Q: The target is a YlxP-like protein from Clostridiaceae: MVIAFGVFHLKLHEAHSLKEKRSVTQSLIHRIRNKFNASCSEVGLNDVIGDIEIGVCVVNSSKVVAEKQAAQIGEFIYNHAQAELIEERVELIYV

The starting nanobody, numbered sequentially along its chain, is: EVQLQASGGGLVQAGGSLRLSCAASGRTISNFIAAWFRQAPGKEREFVTAINSDGVPLSYTDSVKGRFTISRDNAKNTVYLEMNSLKPEDTAVYYCATRVVASRDDVDNEELYNYWGQGTQVTVSS

Structure prediction before any mutation:
């Protein structure tokens, strides 16, 4: 059994308040959860207006499937987030 | 969408050298594992080498050890393969590929690579 865990750092250039930042962040989190049935939360930089850090994980018995889902989530964030994806890192956890 | 463009192939005499480049566009690949694969005429595609995000080579297939060197320049979003002491059996289409997971295991398993270049032909004459 494998867990793919990804951390994604985004820059939000247009927000001028934490309220605006949190609106963008929560919209992205909900879309990831709904599209991929993945666990997803803000995991850092919570009070930094211009930065979003989210963590995502997926579980599968197949390493190939888990890695493909993680790549698809990263591509979704790159193409559909209302913020700039500037860094991503994905790791596997074997259970 | 990561787009990979492999280049630098060509015709070279045995004992010669070539440097292949794999330039990425779309998004940064600095935290991805990168690899080179090759496919000779009439053969299955085979693993050549891989490099981690820190620029440390992870593996070389035995037939290229000591002759080929993988490297990367993350500022240019580019991966390289320096090929020296080329032999006719090195003749193949060379493909670069990247894998979003930073795991060191199974780096030779092509199913784990998410993005692939179109390939560049290397021909080594006797």
């Amino acid at each position: 059994m494998v867990i793919a865990f990804g951390v994604f750092h985004l820059k939000l250039h247009e927000a001028h308040s934490l309220k605006e930042k949190r609106s963008v962040t929560q919209s992205l989190i909900h879309r990831i959860r709904n599209k991929f049935n993945a666990s997803c939360s803000e995991v850092g930089l919570n009070d930094v207006i211009g930065d979003i850090e989210i963590g995502v994980c997926v579980v599968n018995s197949s390493k190939v499937v888990a890695e493909k889902q993680a790549a698809q989530i990263g591509e979704f964030i790159y193409n559909h987030a209302q913020a700039e994806l500037i860094e991503e890192r994905v790791e596997l956890i074997y259970v | 969408e990561v787009q990979l463009q492999a280049s630098g192939g060509g015709l070279v005499q045995a004992g010669g050298s070539l440097r292949l480049s794999c330039a990425a566009s779309g998004r940064t690949i600095s935290n991805f594992i990168a690899a080179w694969f090759r496919q000779a005429p009439g053969k299955e595609r085979e693993f050549v080498t891989a490099i981690n995000s820190d620029g440390v080579p992870l593996s070389y297939t035995d037939s290229v050890k000591g002759r080929f060197t993988i490297s990367r320049d993350n500022a240019k979003n580019t991966v390289y393969l320096e090929m020296n002491s080329l032999k006719p059996e090195d003749t193949a289409v060379y493909y670069c590929a990247t894998r979003v997971v930073a795991s060191r295991d199974d780096v030779d398993n092509e199913e784990l690579y998410n993005y692939w270049g179109q390939g560049t032909q290397v021909t080594v004459s006797s």

A: All structures and binding effects here are computed predictions, not measurements.

Q: If the starting binder acquires F32H/A102I, which way does binding move?

A: Probably nowhere; predicted binding stays flat. Binder F32 rests against target E88, which H32 only grazes. Binder I102 keeps alanine's backbone hydrogen bond with target V90 and adds packing on R89. Loss and gain may cancel, and the start remains the running best.

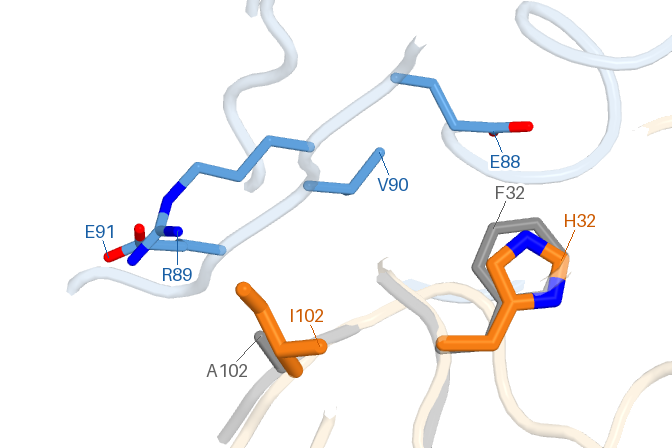
F32H/A102I near target E88, R89 and V90, with old side chains gray, new ones orange and target residues blue. Only one of the repeated predictions is pictured each time, with dashes for its possible hydrogen bonds; the text follows the consensus of the predictions, so the two can differ.

Q: Does V100I/V101I strengthen binding?

A: No, predicted binding gets weaker. Binder V100 touches target A71, while V101 nestles among E67, V90, E91 and L92. Isoleucine may crowd these spots, but the variant has no reliable placement to check. Neither substitution is kept.

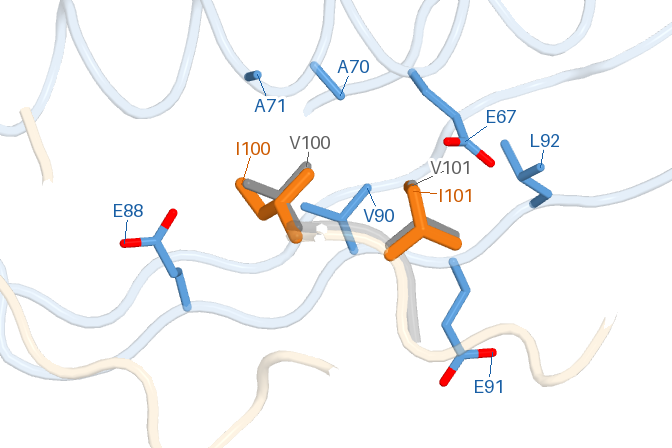
V100I/V101I near target E67, A71, V90 and L92.

Q: Does F32R/R99Y make the binder stickier?

A: No, it is modelled as about equally sticky, so the running best stands. Binder R32 replaces packing with a salt bridge to target E88. Y99 trades arginine's salt bridge with target E67 for a hydrogen bond and packing, and removes a positive charge near K63. However, binder R104 now approaches that lysine, and other contacts come and go, perhaps evening things out.

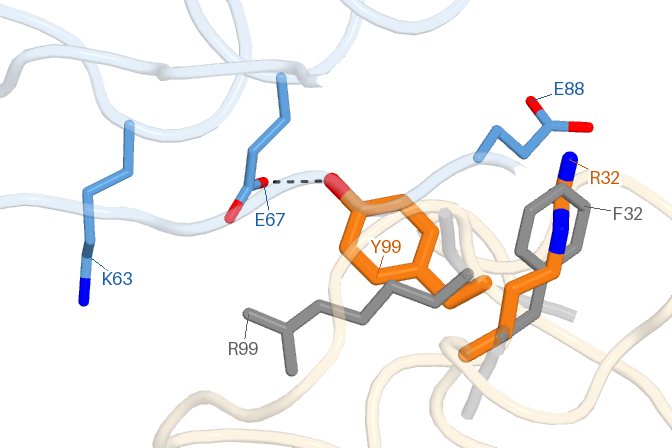
F32R/R99Y near target K63, E67 and E88.

Q: True or false: with N31P/A102Q, the binder no longer binds as well as the running best.

A: False; it is predicted to bind better, and both substitutions carry forward. Binder N31 hydrogen-bonds to target E87 and the E88 backbone, whereas P31 simply leans on E88. Q102 preserves the backbone pairing with target V90. The contacts don't explain the gain, though proline might usefully stiffen CDR1.

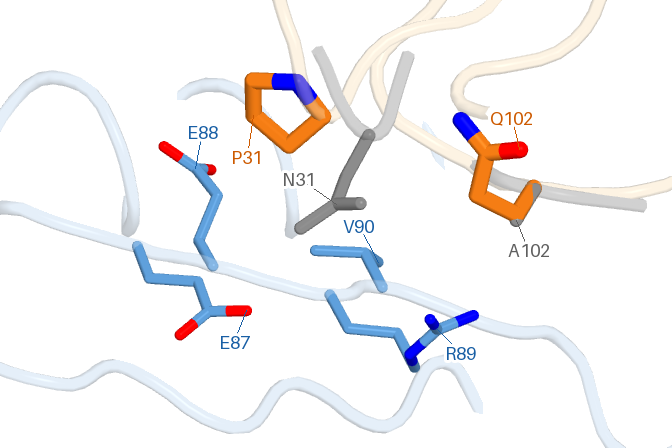
N31P/A102Q near target E87, E88, R89 and V90.

Q: Does F32I/Y115E improve binding?

A: No, predicted binding is far worse, and the pair is dropped. Binder F32 lies against target E88, and Y115 hydrogen-bonds to target E75. A glutamate facing E75 could be repelled, but the variant's position is too uncertain to tell.

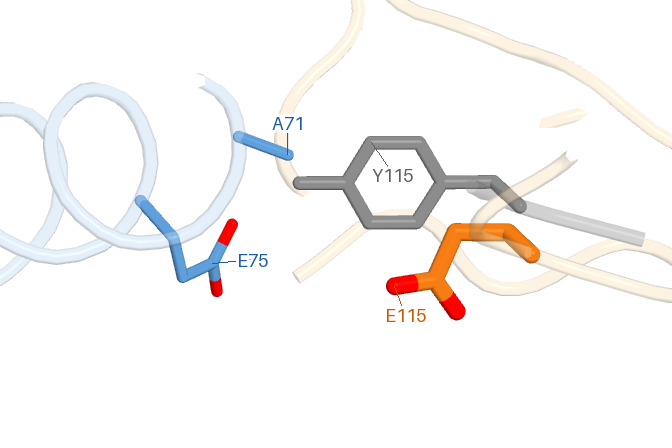
Y115E near target A71 and E75.

Q: Can I order P31T/Q102D without worrying about losing binding?

A: No, binding is expected to drop, so the running best stays. Binder T31 exchanges proline's packing on target E88 for a hydrogen bond to its backbone and contact with R89. D102 loses the backbone pairing with target V90. That loss may matter, and aspartate may be unwelcome beside this glutamate-rich strand.

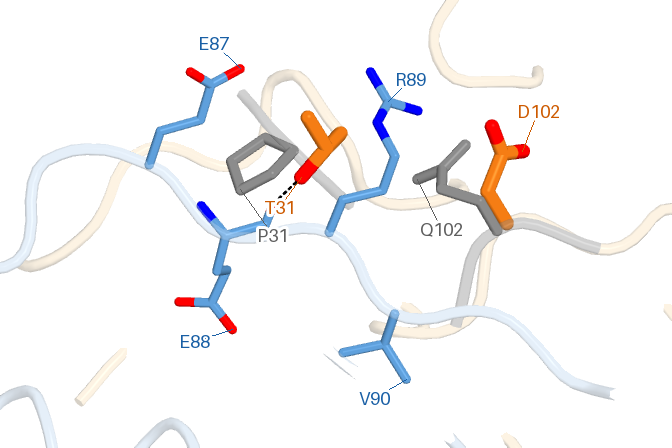
P31T/Q102D near target E87, E88, R89 and V90.

Q: Suppose the running best acquires D106S/N114D. Where does binding go?

A: Downward, the prediction says, so neither is adopted. Binder D114 keeps asparagine's contact with target A71 and adds a salt bridge to K68, which also gains backbone hydrogen bonds from binder E111 and Y113. But S106 offers target K63 only a hydrogen bond where aspartate makes a salt bridge. Pairing that charge may matter more than the additions.

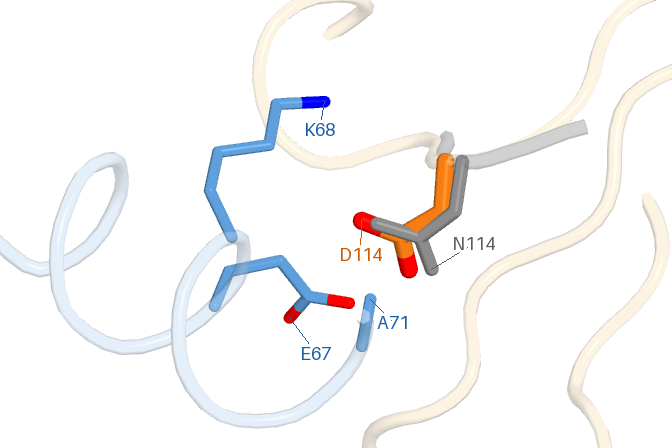
N114D near target E67, K68 and A71.

Q: Does V101A/Y115W strengthen binding?

A: Yes, it strengthens predicted binding and becomes the running best. Binder A101 retains valine's packing on target V90 and L92, and the backbones of binder V100 and A101 now hydrogen-bond to target E67. Binder R99 also settles against E67 and loses its unfavorable proximity to target K63. W115 gives up tyrosine's hydrogen bond to target E75, only brushing it and A71. CDR3 may be better seated, though neither substitution can be credited alone.

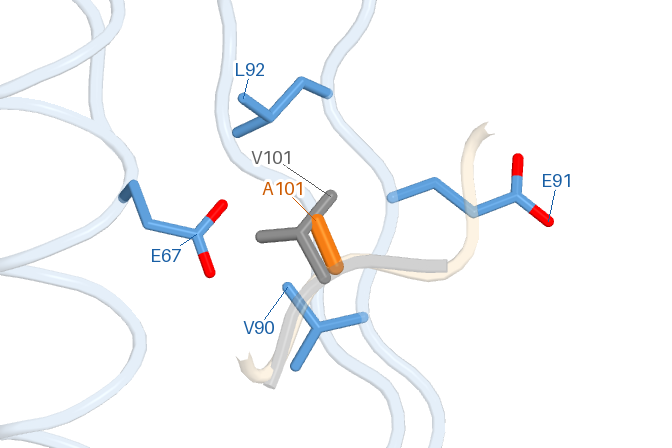
V101A near target E67, V90, E91 and L92.

Q: Does R27M/L112F make the binder stickier?

A: No, it is computed to be far less sticky, and is set aside. Binder R27 forms salt bridges with target E75 and E88 and lies against Y78, while L112 fits against target K63, V64 and E67. No dependable complex emerges. Methionine cannot make those bridges, and phenylalanine may fit the helix poorly.

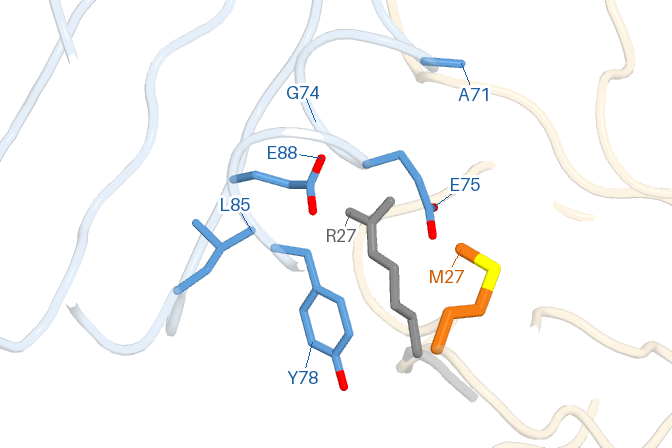
R27M, overlaid on the earlier design's pose, near target E75, Y78 and E88.

Q: True or false: T28P/N109D leaves the binder weaker than the running best.

A: False; predicted binding improves, making this the running best. Neither original residue touches the target steadily. Now binder P28 rests on target Y78, and D109 takes over the salt bridge to target K63 from binder D106. Proline rings pack well against aromatics, and aspartate complements lysine, so either could contribute.

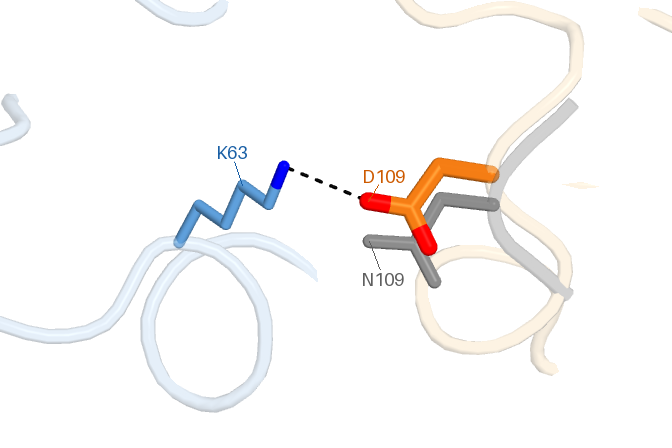
N109D near target K63.

Q: Does R27N/F32Y improve binding?

A: No, it makes modelled binding far worse and is not kept. Binder R27 bridges target E75 and E88, hydrogen-bonds to the G74 backbone and contacts Y78, while F32 also touches target E88. The variant cannot be placed with confidence, but short, neutral asparagine seems unlikely to do arginine's job.

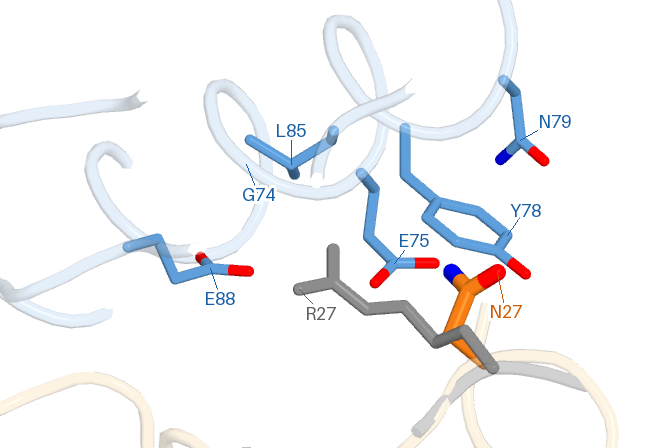
R27N, overlaid on the earlier design's pose, near target G74, E75, Y78 and E88.

Q: Can I order A101V/Q102E without risking binding?

A: No, predicted binding falls sharply, so the running best holds. Binder V101 keeps alanine's contacts and adds packing on target E67. E102 retains the backbone bond with target V90 but loses glutamine's contact with R89, and binder E111 leaves target V64. These modest changes hardly explain the fall. Since earlier designs accommodate valine, repulsion between E102 and the acidic target strand is a plausible cause.

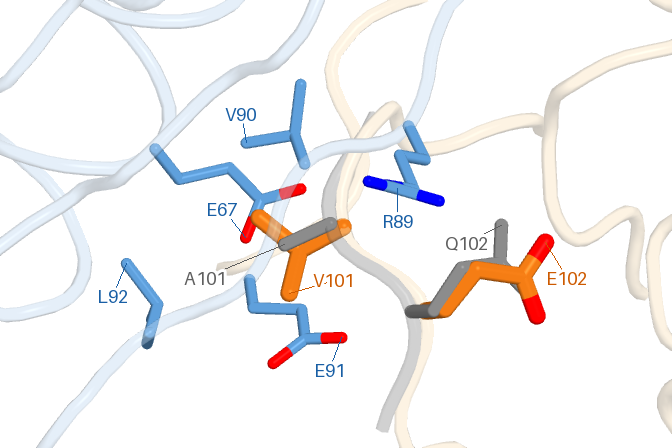
A101V/Q102E near target E67, R89, V90 and E91.

Q: Which direction would binding move with E111G/L112Q?

A: Downward in the prediction, and the pair is discarded. Binder G111 nearly loses glutamate's contact with target V64. Q112 still lies against target K63 and V64, adds hydrogen bonds to their backbones, and swaps leucine's packing on E67 for another hydrogen bond. Polar groups must shed water to make such bonds, so these may not repay the lost packing. Glycine may also loosen the loop.

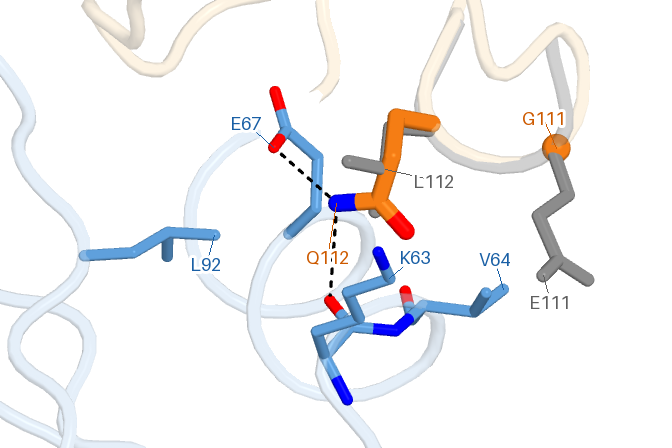
E111G/L112Q near target K63, V64 and E67.

Q: Does R27K/D109S strengthen binding?

A: No, computed binding gets much weaker, leaving the running best unchanged. The binder shifts, and neither new residue holds a steady contact. Gone are R27's salt bridges to target E75 and E88 and D109's to target K63. Lysine keeps the charge, so arginine's broad, multiply bonding tip may matter, though this round cannot separate the two losses.

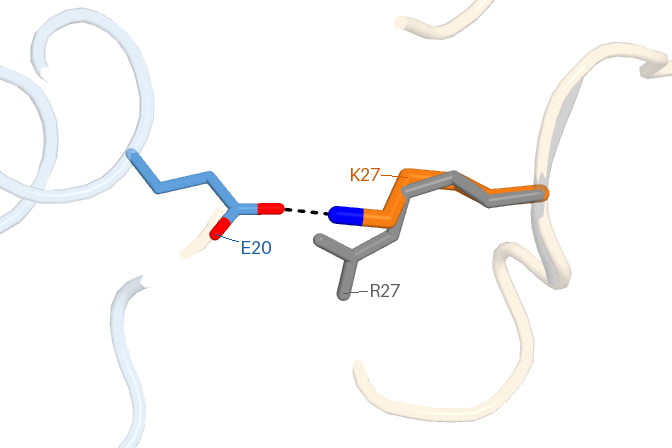
R27K near target E20, with the old binder overlaid on the new pose.

Q: Does G26L/D106F make the binder stickier?

A: No, it is predicted to be much less sticky and goes no further. Binder G26 skims target Y78, and D106 hydrogen-bonds to target Y94. The new contacts are unknown because no trustworthy arrangement emerges. Leucine could strain a glycine turn, and phenylalanine's side chain cannot make that hydrogen bond.

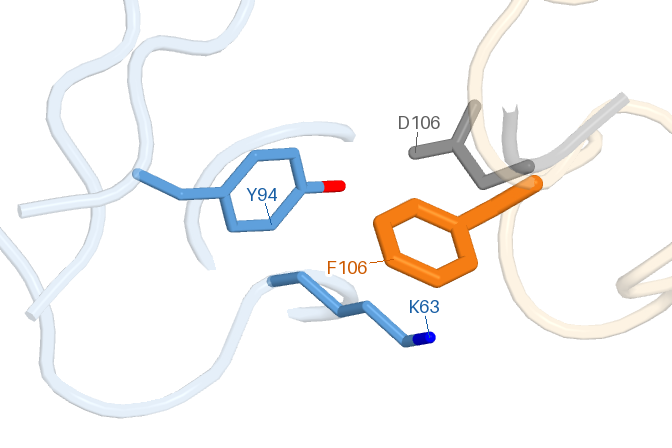
D106F, overlaid on the earlier design's pose, near target K63 and Y94.

Q: True or false: with V100Y/A101P, the binder falls short of the running best.

A: True, it is expected to bind far less well, so neither stays. Binder V100 sits against target A70, A71 and V90, and both original residues hydrogen-bond through their backbones to target E67. The variant's placement is unresolved, but tyrosine may be too large, and proline has no backbone NH to donate.

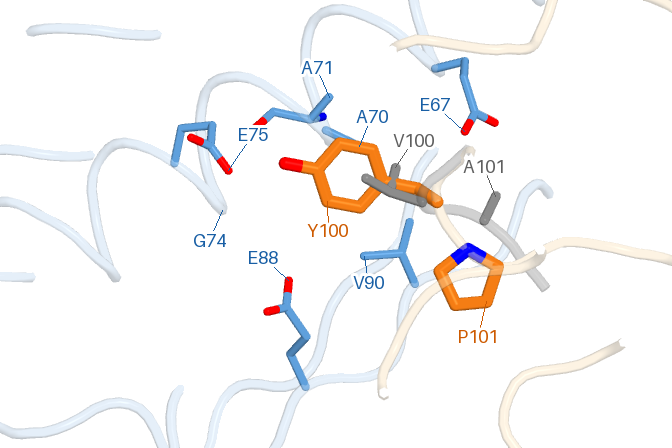
V100Y/A101P, overlaid on the earlier design's pose, near target E67, A70, A71 and V90.

Q: Does A101W/D106I improve binding?

A: No, predicted binding is far worse, and the pair is rejected. Binder W101 keeps the backbone bond to target E67 but loses alanine's contact with V90. I106 touches target K63 instead of hydrogen-bonding to Y94. The salt bridges from binder R99 to target E67 and from binder D109 to target K63 also vanish, suggesting that the new side chains unsettle CDR3.

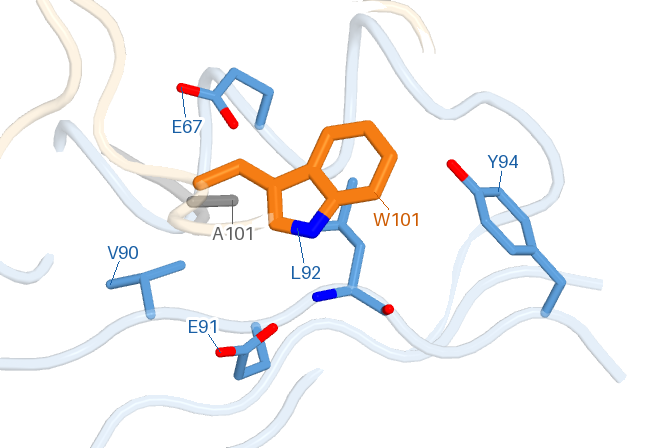
A101W near target E67, V90, L92 and Y94.

Q: Which design is best overall?

A: The one carrying T28P/N31P/V101A/A102Q/N109D/Y115W, with a confidently modelled interface and far better predicted binding than the start: EVQLQASGGGLVQAGGSLRLSCAASGRPISPFIAAWFRQAPGKEREFVTAINSDGVPLSYTDSVKGRFTISRDNAKNTVYLEMNSLKPEDTAVYYCATRVAQSRDDVDDEELYNWWGQGTQVTVSS

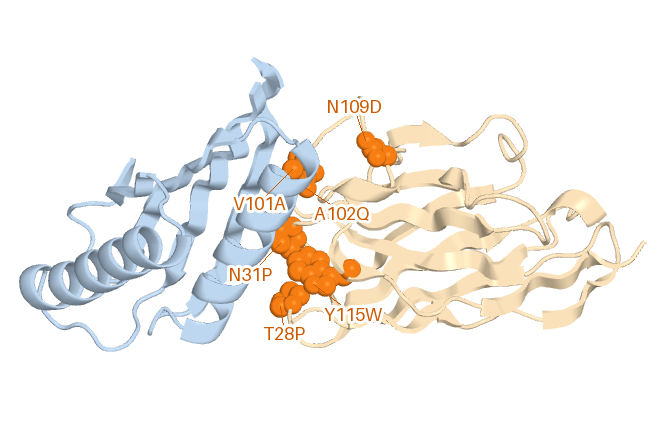
The whole final complex, with the target pale blue, the binder pale orange and side chains that differ from the start as orange spheres.

Q: What does this target want from a binder?

A: Substitutions come in pairs here, so individual preferences are inferences. In binder CDR1, the predictions favor arginine at 27 to span target E75 and E88, with prolines at 28 and 31 against target Y78 and E88.

In CDR3, they favor compact nonpolar residues, valine at 100 and alanine at 101, whose backbones bond to target E67. A neutral residue at 102 suits backbone pairing with target V90. Along the target helix, they favor an aspartate reaching K63, leucine at binder 112 against V64 and its neighbors, and an aromatic at binder 115 near E75.

They argue against replacing binder R27, adding bulk at 100 or 101, placing acids at 102 or 115, and leaving target K63 without an acidic partner.